# Fitting a nanobody to a GGDEF domain

A protein surface that mixes greasy and charged side chains poses a double problem. A binder must cover the nonpolar patches closely enough to exclude water, while giving any polar group it buries a partner. Here that surface belonged to a GGDEF domain-containing protein from Actinomycetota, and the binder was a nanobody.

Target sequence: MEERLTYRGHENTLFSHDGIHDSQTHLAAPTYFYEQLKQEIALSDRTGEMFSLIRVIFNRSNNEGESVEAKIGAADILYFSEALKDLTRKQDCVARVGVNECVILVRARASNVEALLSRLLHSHKLTVENTLQISCATVEFAPGEKALTILNRLDAMSLSTR

Starting nanobody: QVQLQESGGGLVQAGGSLRLSCAKSGRTRRLGRAGWFRQAPGKEREFVAAINLRLGITNYADSVKGRFTILRDKGMNTAYLQMNSLEPEDTAVYYCAASSRLSEDTDEFDFWGQGTQVTVSS

Folding the sequences together gives this model.
């Protein structure tokens, strides 16, 4: 009858990091991502090569296909992170910025990220095998933008859910 | 509109600790930045700490570095202020503040709480 105390806690949805990598998934930490974003802006300003940011949010679907936000567990987070790493290239930066939220920096114009978005939104690993519902938004870097400006634009974009 | 309400203030002995919390209500728009300010009687409101809620980047006033820690809440929608090693000079009304945008500017906060009193006795 005695409830085991919170000392062990619920580590399933823990979001913590060392400033470089997320402790649970080993994806980039937010501050590391921010430094990478600033570097990419500087590179883009010098070379003219464009890049895009993708915001990805995942939730667990219920039996009726609706998202059930509060039921994301550690296994879901690990499946999600592995699927993102599998779908991205080593030059892409994938960061975990919240319990169920990631941002991806992709060296491609928005028109060229459609294949990545399609693979992500229709990923059998994420949506069928793990019953995760994926929502995404994308912005392309505009020359002259600063890092927080493009992140604010990304936060304002409507999400596309499957 | 966003409404903010502080809690966790009170009376504490020098060397003690308090944790201030900020409750958000009203519109559900996600906040980009949260901070804490304080105002002692007869003085101007001064910056204490701020955090970028998306990135976790923190800033602290020199007077509180090493003693205070600003932390994002579970929903990353507001921030706590953990205050350790409190001194009588920390006595003030503490205000939670927020902005809907990500910013590195220390002077851009759009929403303010009513304040909570922290009193540190000798």
């Amino acid at each position: 009858m005695e409830e085991r105390l919170t000392y062990r806690g619920h580590e399933n949805t823990l979001f913590s990091h060392d400033g470089i990598h997320d402790s649970q998934t080993h994806l980039a930490a937010p501050t590391y991502f921010y430094e990478q974003l600033k570097q990419e802006i500087a590179l883009s300003d010098r070379t003219g090569e464009m890049f895009s940011l993708i915001r990805v949010i995942f939730n667990r679907s219920n039996n009726e296909g609706e998202s059930v936000e509060a039921k994301i567990g550690a296994a879901d987070i690990l499946y999600f992170s592995e699927a993102l790493k599998d779908l991205t290239r080593k030059q892409d930066c994938v960061a975990r910025v919240g319990v169920n939220e990631c941002v991806i920096l992709v060296r491609a114009r928005a028109s060229n990220v459609e294949a990545l978005l399609s693979r992500l939104l229709h990923s059998h690993k994420l949506t069928v095998e793990n019953t995760l519902q994926i929502s995404c938004a994308t912005v392309e870097f505009a020359p002259g933008e600063k890092a927080l400006t493009i992140l604010n634009r990304l936060d304002a974009m409507s999400l596309s859910t499957r | 509109q966003v409404q903010l309400q502080e809690s966790g203030g009170g009376l504490v002995q020098a060397g003690g600790s308090l944790r201030l919390s900020c409750a958000k209500s009203g519109r559900t728009r996600r906040l980009g930045r949260a901070g804490w300010f304080r105002q002692a009687p007869g003085k101007e409101r001064e910056f204490v700490a701020a955090i970028n809620l998306r990135l976790g980047i923190t800033n602290y006033a020199d007077s509180v570095k090493g003693r205070f820690t600003i932390l994002r809440d579970k929903g990353m929608n507001t921030a706590y202020l953990q205050m350790n090693s409190l001194e009588p000079e920390d006595t003030a009304v503490y205000y939670c503040a927020a902005s809907s945008r990500l910013s590195e500017d220390t002077d851009e906060f759009d929403f303010w709480g009513q304040g909570t009193q922290v009193t540190v006795s000798s």

Residues are numbered sequentially along each chain, without an antibody numbering scheme, and all mutations were made in the nanobody. Every structure and outcome here was computed, and none was measured at the bench. Each variant was built from, and compared with, the working design, meaning the best one so far.

## 1. Position 102 in CDR3

Changing leucine 102 to tyrosine was predicted to improve binding greatly. The starting nanobody had no reliable placement on the target, whereas Tyr102 lay against the target's helical Leu151 and Asn152 and made a backbone hydrogen bond to Asn152. Its broad ring probably gave the loop a surface to settle on. This variant became the working design.

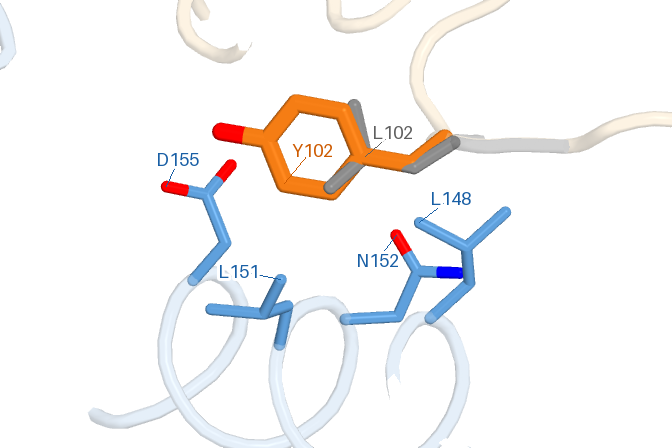
Leucine 102 to tyrosine near target Leu148, Leu151, Asn152 and Asp155, with the old side chain gray, the new one orange and target residues blue. In every panel, a dashed line is a polar contact in that particular model; the text follows the consensus of the predictions, so the two can differ.

## 2. Position 56 in CDR2

With glycine 56 changed to aspartate, predicted affinity was far lower. The glycine had only grazed the target's Thr31, and the variant had no dependable pose. A carboxylate may have been costly to shield from water there.

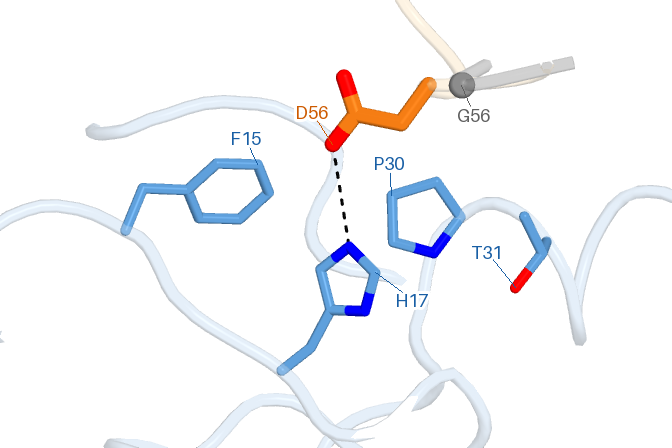
Glycine 56 to aspartate beside target His17, Pro30 and Thr31.

## 3. Position 55 in CDR2

Mutating leucine 55 to phenylalanine brought a large predicted loss. The leucine had rested on the target's Leu151, but the model could not place the variant with confidence. Both side chains are hydrophobic, so the ring's shape or bulk was the likelier problem.

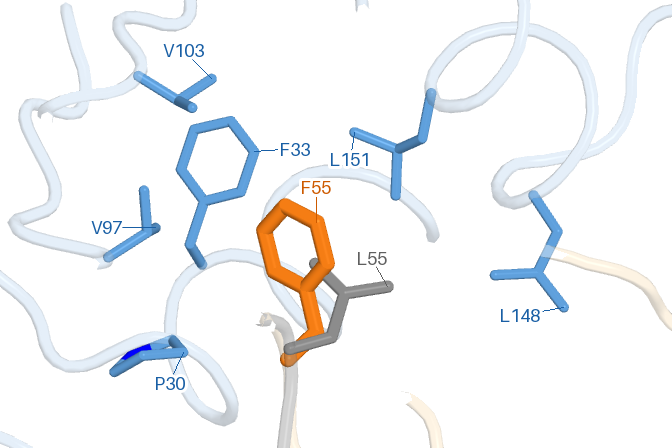
Leucine 55 to phenylalanine among target Pro30, Phe33, Leu148 and Leu151.

## 4. Position 104 in CDR3

The glutamate 104 to proline variant was predicted to bind much worse. Glu104 had hydrogen-bonded to the target's Tyr34 and leaned on its Leu148; with proline, no clear pose emerged. Proline removes the carboxylate and constrains the backbone, and either could have mattered.

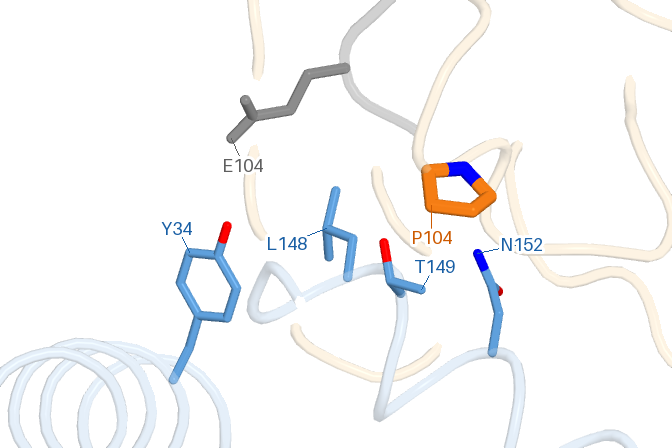
Glutamate 104 to proline, overlaid on the earlier pose, with target Tyr34, Leu148 and Asn152.

## 5. Position 54 in CDR2

Changing arginine 54 to phenylalanine was expected to reduce affinity sharply. Arg54 had formed a salt bridge with Glu101 on a target strand, and the variant's placement was uncertain. A nonpolar ring may have suited this partly charged neighborhood poorly.

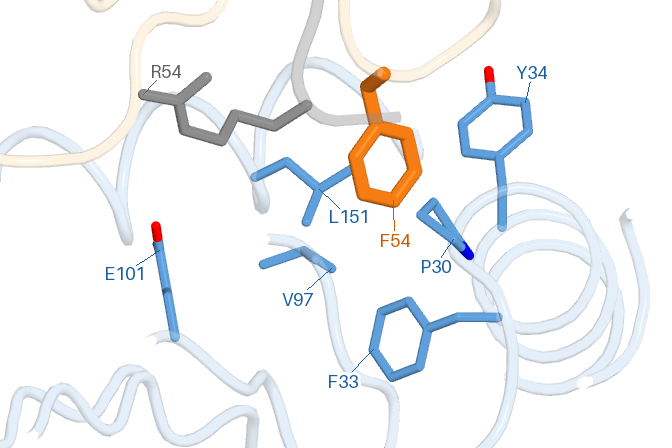
Arginine 54 to phenylalanine near target Phe33, Val97 and Glu101.

## 6. Position 30 in CDR1

Mutating arginine 30 to threonine was predicted to impair binding severely. Although close to the target's positively charged Arg55, the arginine had made salt bridges to both its Glu101 and Asp155. Short, neutral threonine could form neither, which plausibly explained why no firm pose remained.

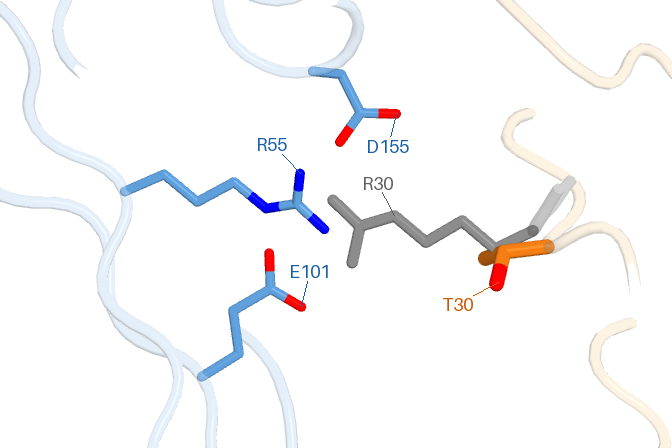
Arginine 30 to threonine, overlaid on the earlier pose, with target Arg55, Glu101 and Asp155.

## 7. Position 55 again

Predicted affinity fell steeply when leucine 55 was changed to valine. The packing on the target's Leu151 gave way to an unreliable pose. Valine is one carbon shorter and may have lacked the reach.

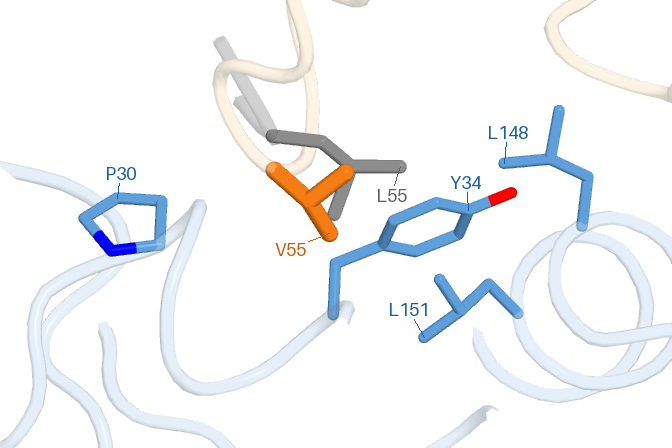
Leucine 55 to valine with target Tyr34, Leu148 and Leu151.

## 8. Position 30 again

The mutation of arginine 30 to tyrosine gave a large predicted loss, with no convincing placement. Tyrosine is long and can donate a hydrogen bond, but it cannot replace salt bridges to the target's Glu101 and Asp155. Taken with threonine, this suggested that positive charge mattered.

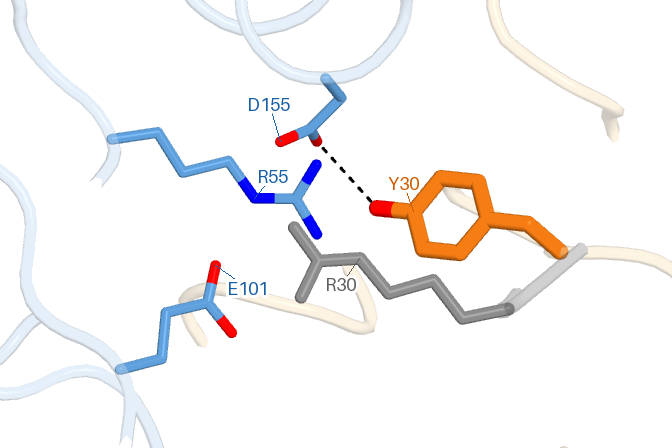
Arginine 30 to tyrosine beside target Arg55, Glu101 and Asp155.

## 9. Position 102 again

With tyrosine 102 changed to arginine, the nanobody was predicted to bind far worse. The ring had covered the target's Leu151 and Asn152, while the arginine variant found no settled pose. A flexible, charged side chain was probably a poor substitute for a flat aromatic face.

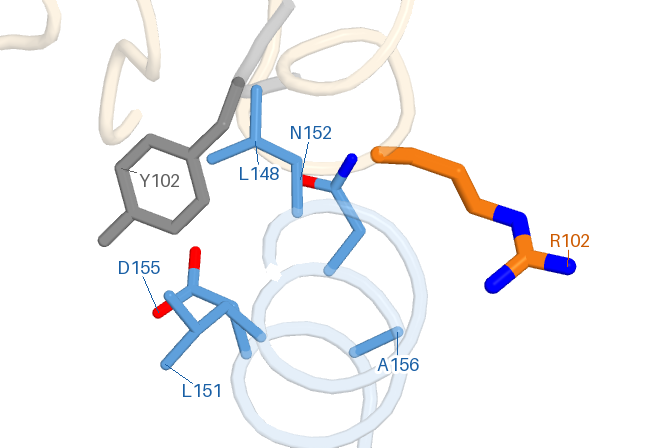
Tyrosine 102 to arginine, overlaid on the earlier pose, with target Leu151, Asn152 and Asp155.

## 10. Positions 55 and 56

Combining leucine 55 to glutamate with glycine 56 to serine was expected to reduce affinity greatly. The old residues had packed on the target's Leu151 and brushed its Thr31, respectively; the variant could not be placed reliably. Charge on a greasy patch was a plausible cause, but the two effects could not be separated.

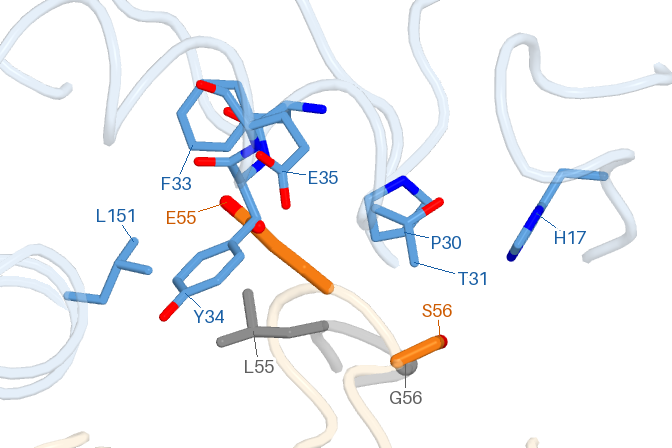
Leucine 55 to glutamate and glycine 56 to serine, overlaid on the earlier pose, with target Thr31, Tyr34 and Leu151.

## 11. Position 52 in CDR2

Changing asparagine 52 to leucine was expected to enhance affinity. Where the amide had scarcely met the target's Leu148, the leucine packed against it. Nanobody Tyr102 now reached Leu148 too, and nanobody Leu55 gained contact with the target's Tyr34. The salt bridge from nanobody Arg54 to target Glu101 disappeared, apparently outweighed by better hydrophobic packing. This variant became the working design.

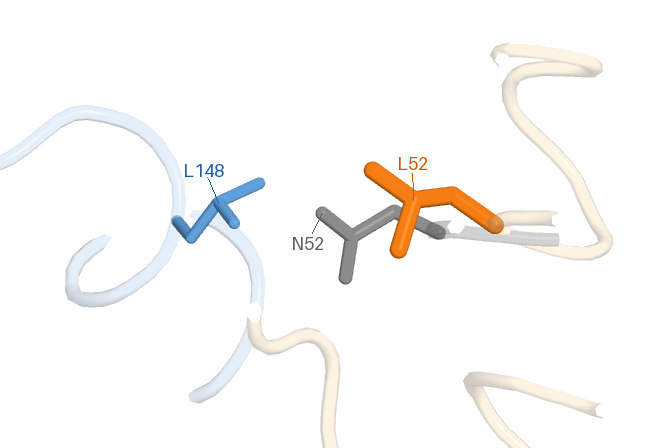
Asparagine 52 to leucine next to target Leu148.

## 12. Position 55 once more

The leucine 55 to isoleucine mutation left predicted affinity about the same. Both isomers packed on the target's Tyr34 and Leu151, suggesting that size and nonpolar character mattered more than the position of the branch. The working design kept leucine.

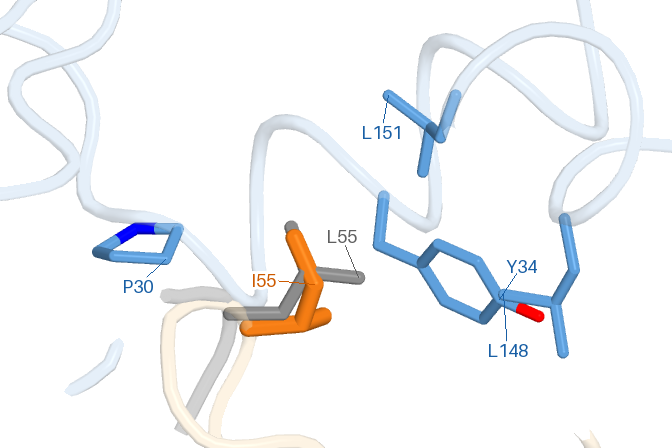
Leucine 55 to isoleucine with target Tyr34, Leu148 and Leu151.

## 13. Position 102 once more

Mutating tyrosine 102 to glycine was predicted to impair binding heavily. Tyrosine had packed on the target's Leu148, Leu151 and Asn152, with a backbone hydrogen bond to Asn152, whereas glycine merely skimmed its Leu148 and Thr149. The nanobody shifted: its Arg54 replaced its Arg30 as the partner of target Glu101, and its Leu52 met target Tyr34. These new contacts evidently did not make up for the ring.

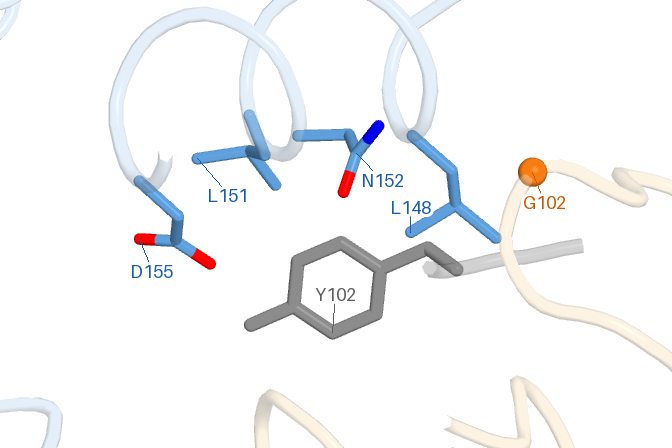
Tyrosine 102 to glycine with target Leu148, Leu151 and Asn152.

## 14. Positions 32 and 56

Together, glycine 32 to asparagine and glycine 56 to leucine gave a predicted gain. Neither glycine had held a consistent contact in the working design. Asn32, in CDR1, now hydrogen-bonded to the target's Asp155, while Leu56 lightly touched its Pro30 and Thr31. The pose shifted, bringing nanobody Arg30 against target Asp155 and framework Met76 against target Gly98. Neither mutation was tested alone, so the credit belonged to the pair, and both entered the working design.

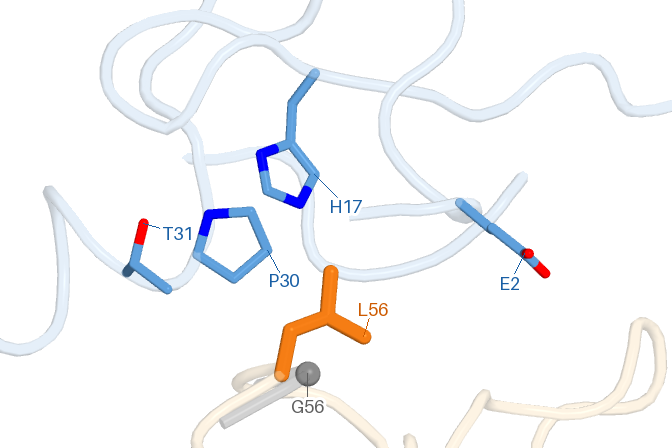
Glycine 56 to leucine near target His17, Pro30 and Thr31.

## 15. Positions 55 and 103

The variant carrying leucine 55 to valine and serine 103 to tyrosine was predicted to bind worse. In a shifted pose, Val55 kept contact with the target's Tyr34, traded Leu151 for Phe33 and made a backbone-to-backbone hydrogen bond with Thr31. Tyr103, like the serine, hardly met the target's Leu148. Nanobody Leu52 and Arg30 lost their packing on target Leu148 and Asp155, respectively. The result echoed valine's earlier loss, though the tyrosine may also have contributed.

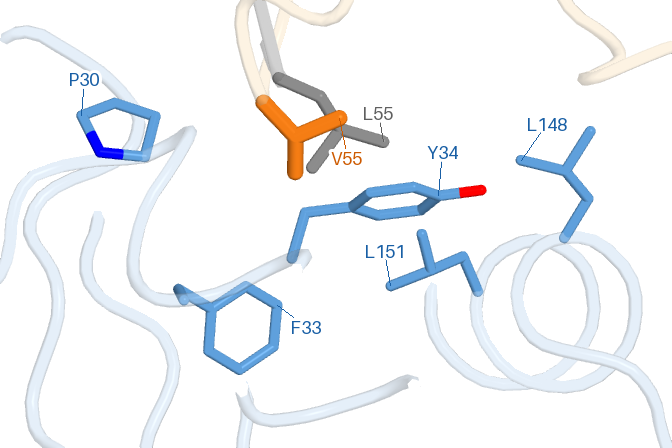
Leucine 55 to valine among target Phe33, Tyr34 and Leu151.

## 16. Positions 30 and 104

Predicted affinity was lower with arginine 30 changed to asparagine and glutamate 104 to phenylalanine. Asn30 lost both salt bridges, to the target's Glu101 and Asp155, and only grazed its Arg55. Phe104 packed on the target's Leu148, as glutamate had. The pose moved, and nanobody Arg54 met target Val97. The missing charge at position 30 was a likely cause, but this pair did not isolate it.

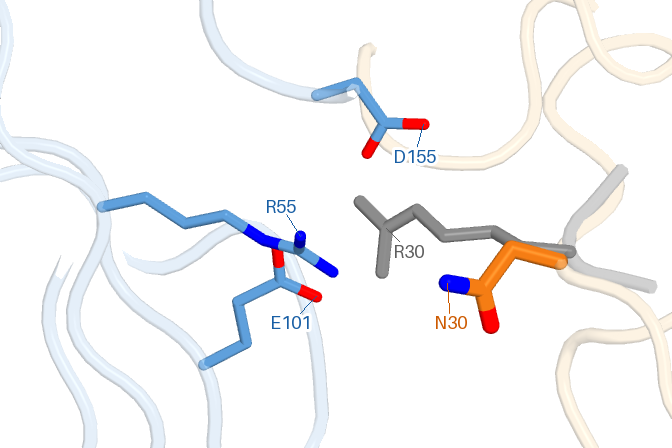
Arginine 30 to asparagine with target Arg55, Glu101 and Asp155.

## The final design

Variant 14 was the best overall. It carried Asn32, Leu52, Leu56 and Tyr102, had a confidently modelled interface, and was predicted to bind far better than the starting nanobody.

Final sequence: QVQLQESGGGLVQAGGSLRLSCAKSGRTRRLNRAGWFRQAPGKEREFVAAILLRLLITNYADSVKGRFTILRDKGMNTAYLQMNSLEPEDTAVYYCAASSRYSEDTDEFDFWGQGTQVTVSS

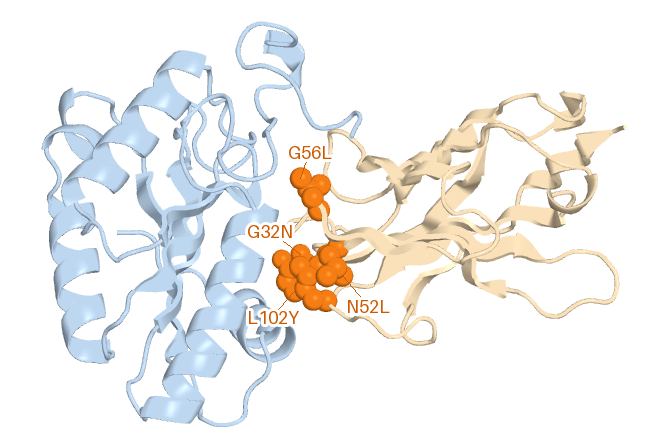
The final complex, with the target pale blue, the nanobody pale orange and side chains that differ from the start as orange spheres.

## What this target wants from a binder

The predictions favored close nonpolar cover of the target's helical face. Nanobody Tyr102 was central, spanning target Leu148, Leu151 and Asn152. Leucine at nanobody position 52 added packing on Leu148, and leucine or isoleucine at 55 fitted against target Tyr34 and Leu151. Nanobody Ile57 rested on target Thr31 and Tyr34, Glu104 on target Leu148, and Met76 on target Gly98, although positions 57 and 76 were never varied.

At the charged edge, the predictions favored arginine at nanobody position 30, bridging target Glu101 and Asp155. Asparagine at 32 supplied a further hydrogen bond to Asp155, but was favored only as part of a pair with leucine at 56.

The predictions argued against neutral residues at nanobody position 30, phenylalanine at 54, valine or phenylalanine at 55, aspartate at 56, arginine or glycine at 102, and proline at 104.